User: Which surface of the target does this nanobody cover? The target is an integrase from Burkholderiaceae, possibly just one domain of it.

Target sequence: MHDDASDALSQHMIDLRTWISDWYDHAFKAGLVRPPFTVDDAIVERLEGYFKAGLTPAEGAIAFFGFVH

Starting nanobody: DVQLVESGGGLVQPGGSLRLSCAASGFTFSNYNMGWFRQAPGKEREFIGAISSTGSLMFYAVSEKGRFTISRDNSKNTLYLQMNSLRPEDTAVYYCAADRTYSFGEDVVDYWGQGTLVTVSS

Modelled complex:
């Protein structure tokens, strides 16, 4: 009945994946991750929170790994 | 002459496993992020997951709950999808996709495969 909510969720995930790719590049360049890296459900929830809060990918990398610096 | 050819589909019982392959030709495979989509009868095509061009970053749709594993072998120009704990709702045509971005928005995907049918039924 309400496919509009499903379409908005799909576009949200498309935008999130673009943001996550940039987030990963920043984290990789900063030495915070080692390949291969898998974004699973728990990681998606954390990163989605940063994305919705308006953090840049660079800010999100710092936020995600801040306690290990 | 770009081609993406999926294989490995077929009939499998619930709880079973299946490994899909996607053989690529006609382009520089190692420059492309690769993804898997599926389309069940009467439903929209849905994103399953993606792997970056070097294999360093993997992303999975939340609905998969760890049952699927994406991998690639750039020396063989081949993308893989390992599917475990299969359920009837996994019945669909499975497509591989090549994308220079990691978004996998359908308008951005550069190349699509023709699909391979997976049927999960007793």
């Amino acid at each position: 009945m309400h496919d509009d909510a499903s379409d908005a969720l799909s576009q949200h995930m498309i935008d999130l994946r673009t943001w996550i790719s940039d987030w990963y590049d920043h984290a990789f360049k900063a030495g915070l991750v080692r390949p291969p890296f898998t974004v699973d459900d728990a990681i998606v929830e954390r990163l989605e929170g940063y994305f919705k809060a308006g953090l840049t990918p660079a800010e999100g990398a710092i936020a995600f790994f801040g306690f290990v610096h | 002459d770009v081609q993406l050819v999926e294989s490995g589909g077929g009939l499998v019982q619930p709880g079973g496993s299946l490994r899909l392959s996607c053989a690529a030709s006609g382009f520089t495979f190692s420059n492309y992020n690769m993804g898997w989509f599926r389309q069940a009868p009467g439903k929209e095509r849905e994103f399953i997951g993606a792997i970056s061009s070097t294999g360093s970053l993997m992303f999975y749709a939340v609905s998969e709950k760890g049952r699927f594993t994406i991998s690639r072998d750039n020396s063989k120009n081949t993308l893989y999808l390992q599917m475990n704990s299969l359920r009837p709702e996994d019945t669909a045509v499975y497509y591989c996709a090549a994308d220079r971005t990691y978004s996998f928005g359908e308008d951005v995907v550069d190349y699509w495969g023709q699909g391979t049918l997976v049927t999960v039924s007793s």

Model: It covers a helical face running from target Ile14 to Tyr24, along with a loop at Pro36, a short strand from Phe37 to Val39, and helical Val44. The binder's CDR2 pairs with that strand through backbone hydrogen bonds, while CDR3 lies against the helical face. Numbering is sequential along each chain and follows no antibody scheme. All structures and binding outcomes here are computed, and none has been measured.

User: Each round makes a substitution in the incumbent, the best binder so far. In CDR2, Phe59 nestles among target Arg17, Ile20, Val39 and Val44. Does aspartate in place of Phe59 weaken or strengthen binding?

Model: It weakens predicted binding, and the variant has no reliable pose. A short, charged side chain probably cannot fill this largely hydrophobic site and is costly to bury, even near target Arg17.

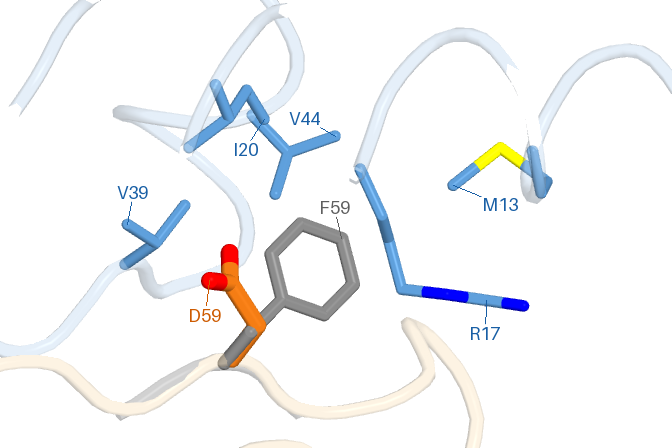
Aspartate (orange) in place of Phe59 (gray), overlaid on the incumbent's pose, with target Arg17, Ile20, Val39 and Val44 in blue. Throughout, dashed lines are the polar contacts of just the one model drawn; the discussion ignores those that don't recur across predictions.

User: Leu57, also in CDR2, rests against target Tyr24. Does tyrosine in place of Leu57 improve binding, or is it a liability?

Model: It's a predicted liability. The binder cannot be placed with confidence, but a rigid phenol ring may be too bulky for the space leucine occupies.

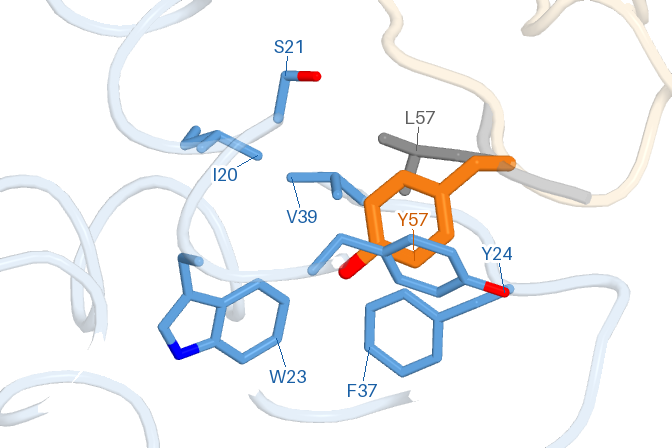
Tyrosine in place of Leu57, overlaid on the incumbent's pose, near target Ile20, Ser21 and Tyr24.

User: Gly105 in CDR3 only grazes target Ile14. Leucine in place of Gly105 would impair recognition of the target. True?

Model: True, recognition is expected to suffer. No dependable pose emerges, so it is only an inference that the loop needs glycine's small size or flexibility.

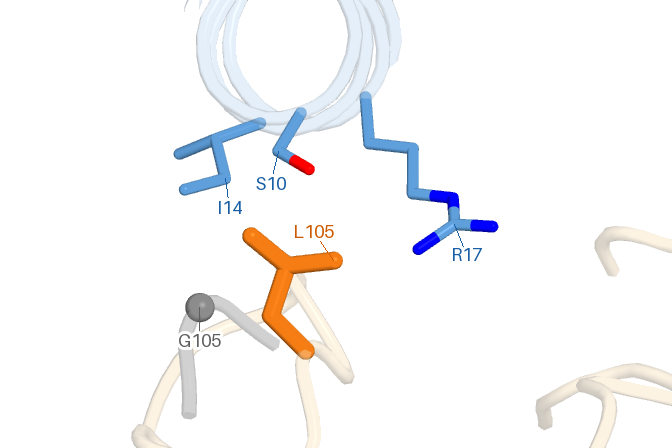
Leucine in place of Gly105, with target Ser10, Ile14 and Arg17.

User: Met58 in CDR2 touches target Pro36, and its backbone hydrogen-bonds to target Phe37 and Val39. How does threonine in place of Met58 look for binding?

Model: Unremarkable, with predicted binding about the same, so the incumbent stays. The backbone bonds persist while the Pro36 contact goes, which suggests that strand pairing matters more than methionine's reach.

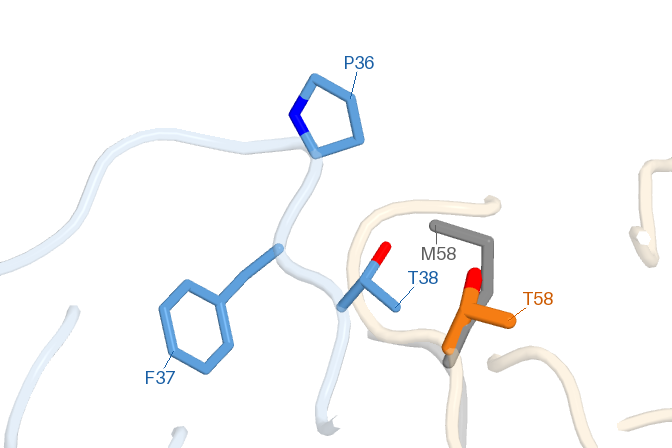
Threonine in place of Met58, beside target Pro36, Phe37 and Thr38.

User: Ser103 in CDR3 contacts target Ile14 and makes a backbone hydrogen bond to target Arg17. With leucine in place of Ser103, does the variant bind less well than the incumbent?

Model: Yes, less well by prediction, and its placement is uncertain. Leucine may crowd the helix and push the loop away from its bond to Arg17.

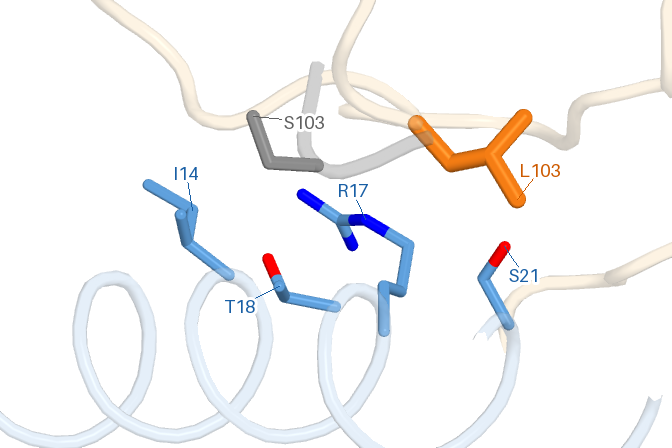
Leucine in place of Ser103, overlaid on the incumbent's pose, near target Ile14, Arg17 and Thr18.

User: Lysine in place of Leu57 changes the residue lying against target Tyr24. Does this variant retain less affinity than the incumbent?

Model: Yes, it is predicted to retain less. There is no trustworthy pose to inspect, but a flexible, charged lysine is probably a poor stand-in for leucine against an aromatic ring.

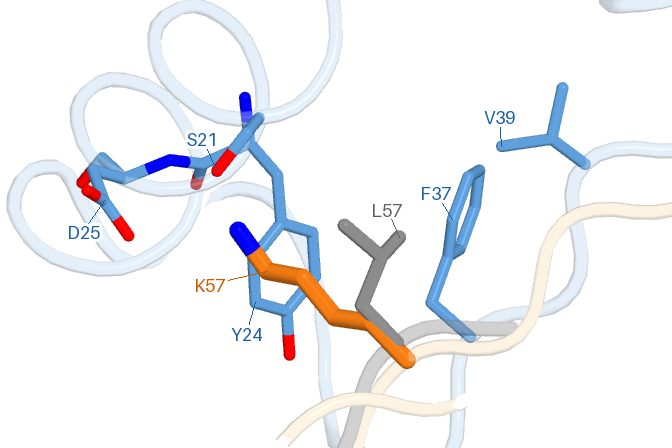
Lysine in place of Leu57, overlaid on the incumbent's pose, near target Ser21, Tyr24 and Asp25.

User: Binder Met58 pairs with the target strand and reaches target Pro36. Does isoleucine in place of Met58 weaken or strengthen binding?

Model: It strengthens predicted binding, and this variant becomes the incumbent. Ile58 keeps the backbone bonds to target Phe37 and Val39 but loses Pro36, just as threonine does, so contacts don't explain the gain. Both residues are beta-branched, which suits a strand, and isoleucine's greater hydrophobicity may make the difference.

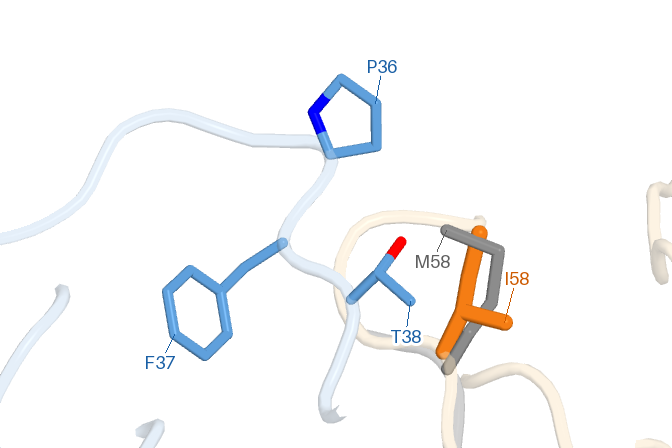
Isoleucine in place of Met58, beside target Pro36, Phe37 and Thr38.

User: Ser56 in CDR2 touches target Tyr24 and has backbone hydrogen bonds to it and to target Phe37. Does leucine in place of Ser56 improve binding, or is it a liability?

Model: It's a liability in the predictions, which settle on no clear pose. The larger side chain may keep the backbone from approaching closely enough to form those bonds.

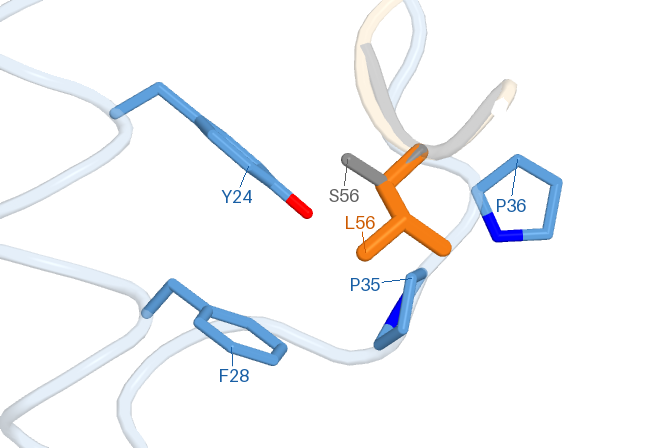
Leucine in place of Ser56, with target Tyr24, Phe28, Pro35 and Pro36.

User: Isoleucine in place of Gly105, which just brushes target Ile14, would impair recognition. True?

Model: True, and the predicted loss is large. The binding geometry is unresolved, but branching right beside the backbone could be especially awkward in a loop shaped around glycine.

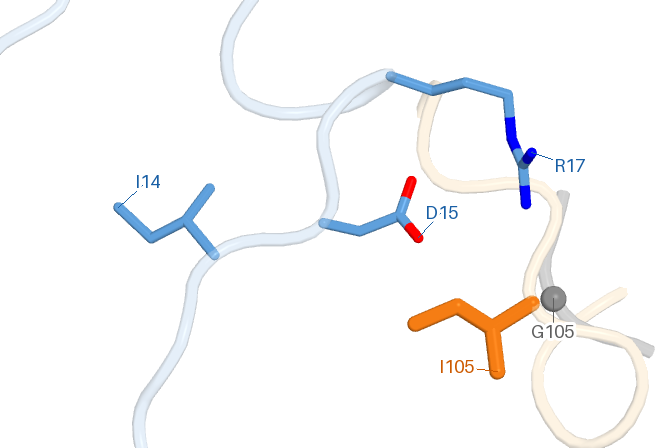
Isoleucine in place of Gly105, with target Ile14, Asp15 and Arg17.

User: At that same glancing contact with target Ile14, how does tyrosine in place of Gly105 look?

Model: Poor; modelled binding deteriorates. No convincing pose shows the ring finding a partner, and it may disturb the loop instead.

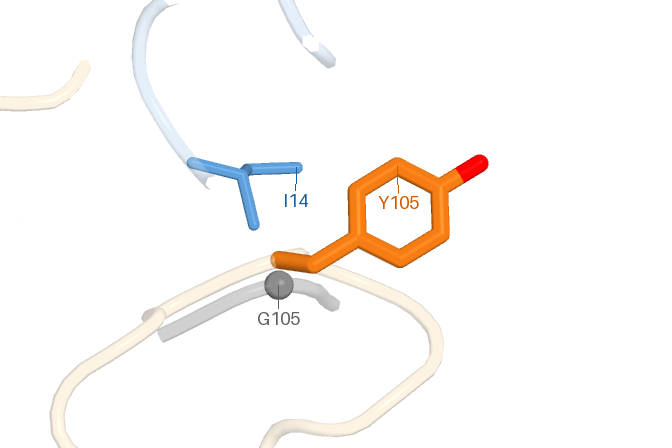
Tyrosine in place of Gly105, near target Ile14.

User: Methionine in place of Gly105 puts an unbranched chain near target Ile14. Does this variant bind less well than the incumbent?

Model: Yes, it is expected to bind less well. Met105 does pack against Ile14, but that contact apparently fails to repay the loss of glycine's compactness or freedom.

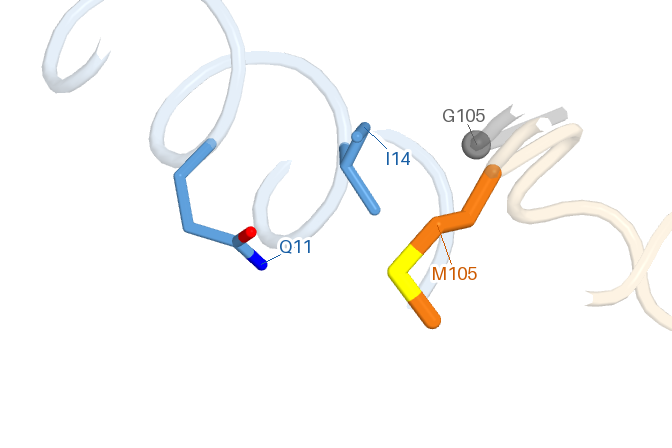
Methionine in place of Gly105, with target Gln11 and Ile14.

User: With phenylalanine in place of Leu57, the neighbour of target Tyr24, does the binder retain less affinity?

Model: Yes, its computed affinity is lower, and its pose is in doubt. Since tyrosine also loses here, the trouble is probably the ring's size or shape rather than the hydroxyl.

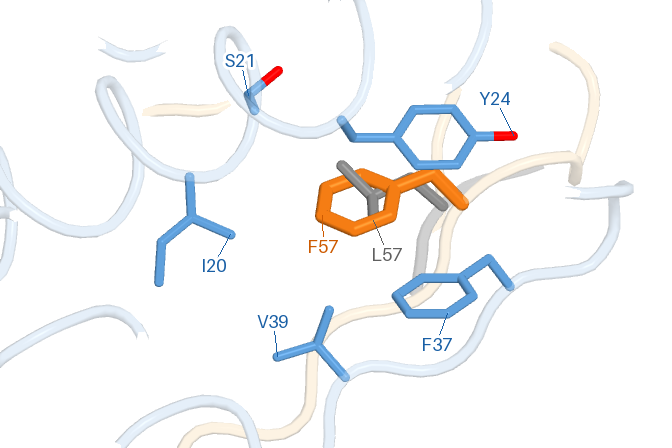
Phenylalanine in place of Leu57, with target Ile20, Tyr24 and Phe37.

User: Tyr102 in CDR3 lies against target Ser21. Does phenylalanine in place of Tyr102 weaken or strengthen binding?

Model: It strengthens modelled binding, so Phe102 joins Ile58 in the incumbent. The ring still meets Ser21, and no new contact accounts for the gain. Removing the hydroxyl may spare the cost of partly burying a polar group.

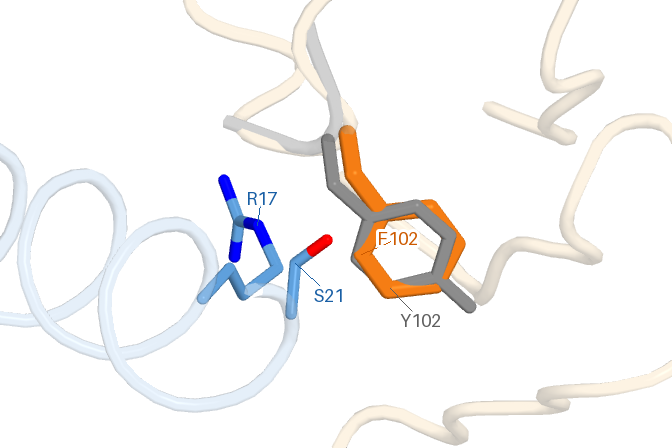
Phenylalanine in place of Tyr102, with target Arg17 and Ser21.

User: Isoleucine in place of Leu57 swaps the side chain touching target Tyr24 for its isomer. Does that improve binding, or is it a liability?

Model: It's a severe liability by prediction, leaving no reliable pose. Size and hydrophobicity hardly change, so shape is the likely cause: this site seems to need the branch farther from the backbone, where leucine has it.

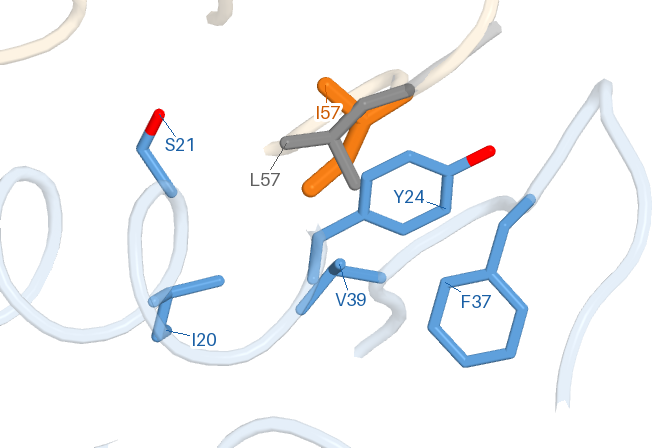
Isoleucine in place of Leu57, with target Ile20, Ser21 and Tyr24.

User: Arginine in place of Gly105, at the fringe of target Ile14, would impair recognition. True?

Model: True, predicted recognition is impaired. Arg105 leans on Ile14, but the incumbent's backbone hydrogen bond between framework Tyr60 and target Val39 disappears. Bulk here may shift the binder enough to loosen the strand pairing.

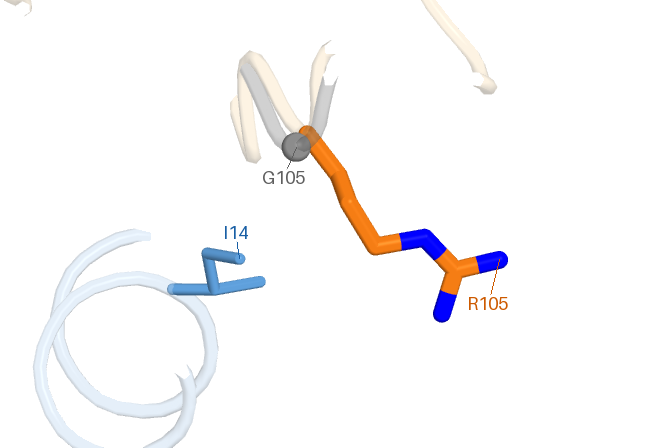
Arginine in place of Gly105, near target Ile14.

User: Binder Ile58 holds target Phe37 and Val39 through its backbone. How does tyrosine in place of Ile58 look for binding?

Model: Poor; computed binding declines. Tyr58 keeps those bonds and adds packing against target Pro36 and Thr38, so the contacts don't explain the loss. Compact isoleucine may simply support the strand better.

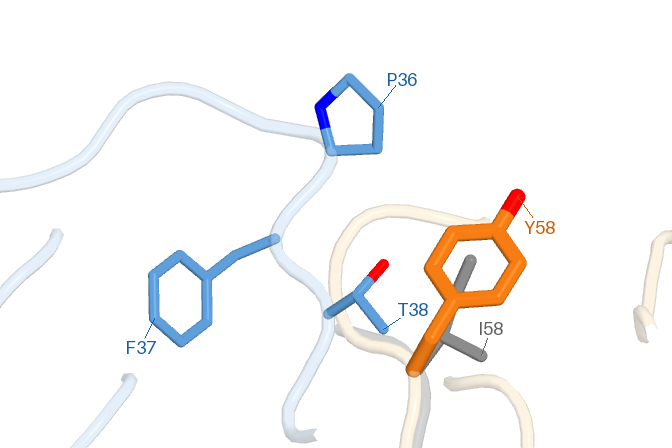
Tyrosine in place of Ile58, beside target Pro36, Phe37 and Thr38.

User: In the incumbent, Ser56 touches target Tyr24 and Pro35, with backbone bonds to target Tyr24 and Phe37. With glycine in place of Ser56, does the variant bind less well?

Model: No, it is predicted to bind better, and Gly56 is carried forward. It gives up serine's packing but keeps the backbone bonds. Elsewhere, binder Leu57 gains contact with target Ser21, and binder Ser103 recovers its starting contact with target Ile14. Losing the side chain may let the binder settle more snugly on the helix.

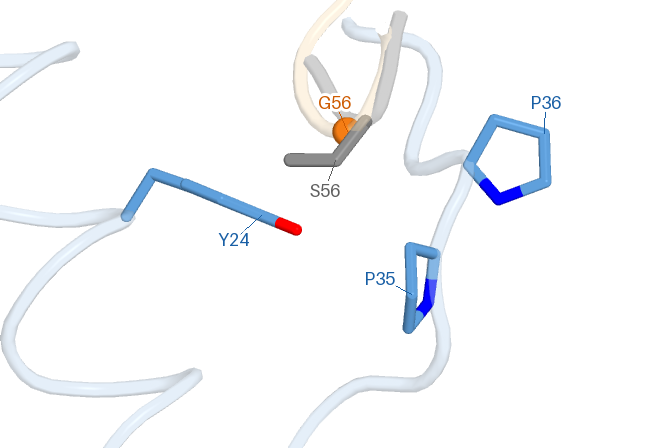
Glycine in place of Ser56, with target Tyr24, Pro35 and Pro36.

User: Which design ranks highest overall?

Model: The one combining Gly56, Ile58 and Phe102. Its predicted binding is far better than the starting nanobody's, and its interface is modelled with moderate confidence.

Final sequence: DVQLVESGGGLVQPGGSLRLSCAASGFTFSNYNMGWFRQAPGKEREFIGAISSTGGLIFYAVSEKGRFTISRDNSKNTLYLQMNSLRPEDTAVYYCAADRTFSFGEDVVDYWGQGTLVTVSS

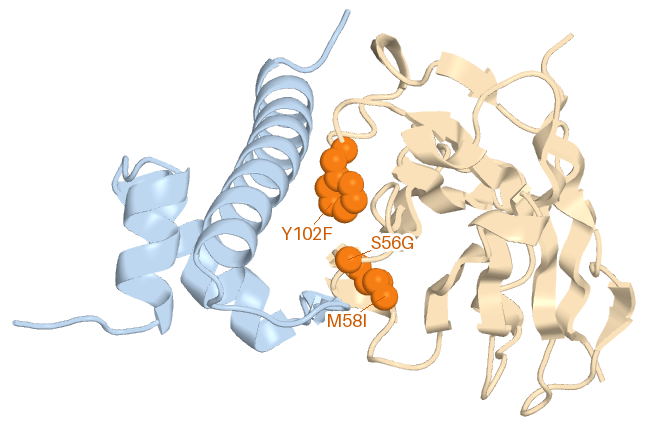
The whole final complex, with the target pale blue, the binder pale orange and the side chains that differ from the start as orange spheres.

User: What does this target want from a binder?

Model: The predictions favor a CDR2 that pairs with the target strand and fits closely against the helix. That means glycine at binder position 56, leucine at 57 against target Ser21 and Tyr24, isoleucine at 58 along target Phe37 and Val39, and phenylalanine at 59 among target Arg17, Ile20, Val39 and Val44.

In CDR3 they favor a nonpolar ring at 102 over target Ser21, a small serine at 103 beside target Ile14 and Arg17, and glycine at 105. Framework Phe47, Tyr60 and Val62 touch target Arg17, Thr38 and Asp41 respectively, though alternatives there are untested.

They argue against leucine at binder position 56 or 103, aromatics, lysine or isoleucine at 57, tyrosine at 58, aspartate at 59, and bulky residues at 105. On this surface, predicted binding seems to depend more on side-chain shape and intact backbone bonds than on added contact.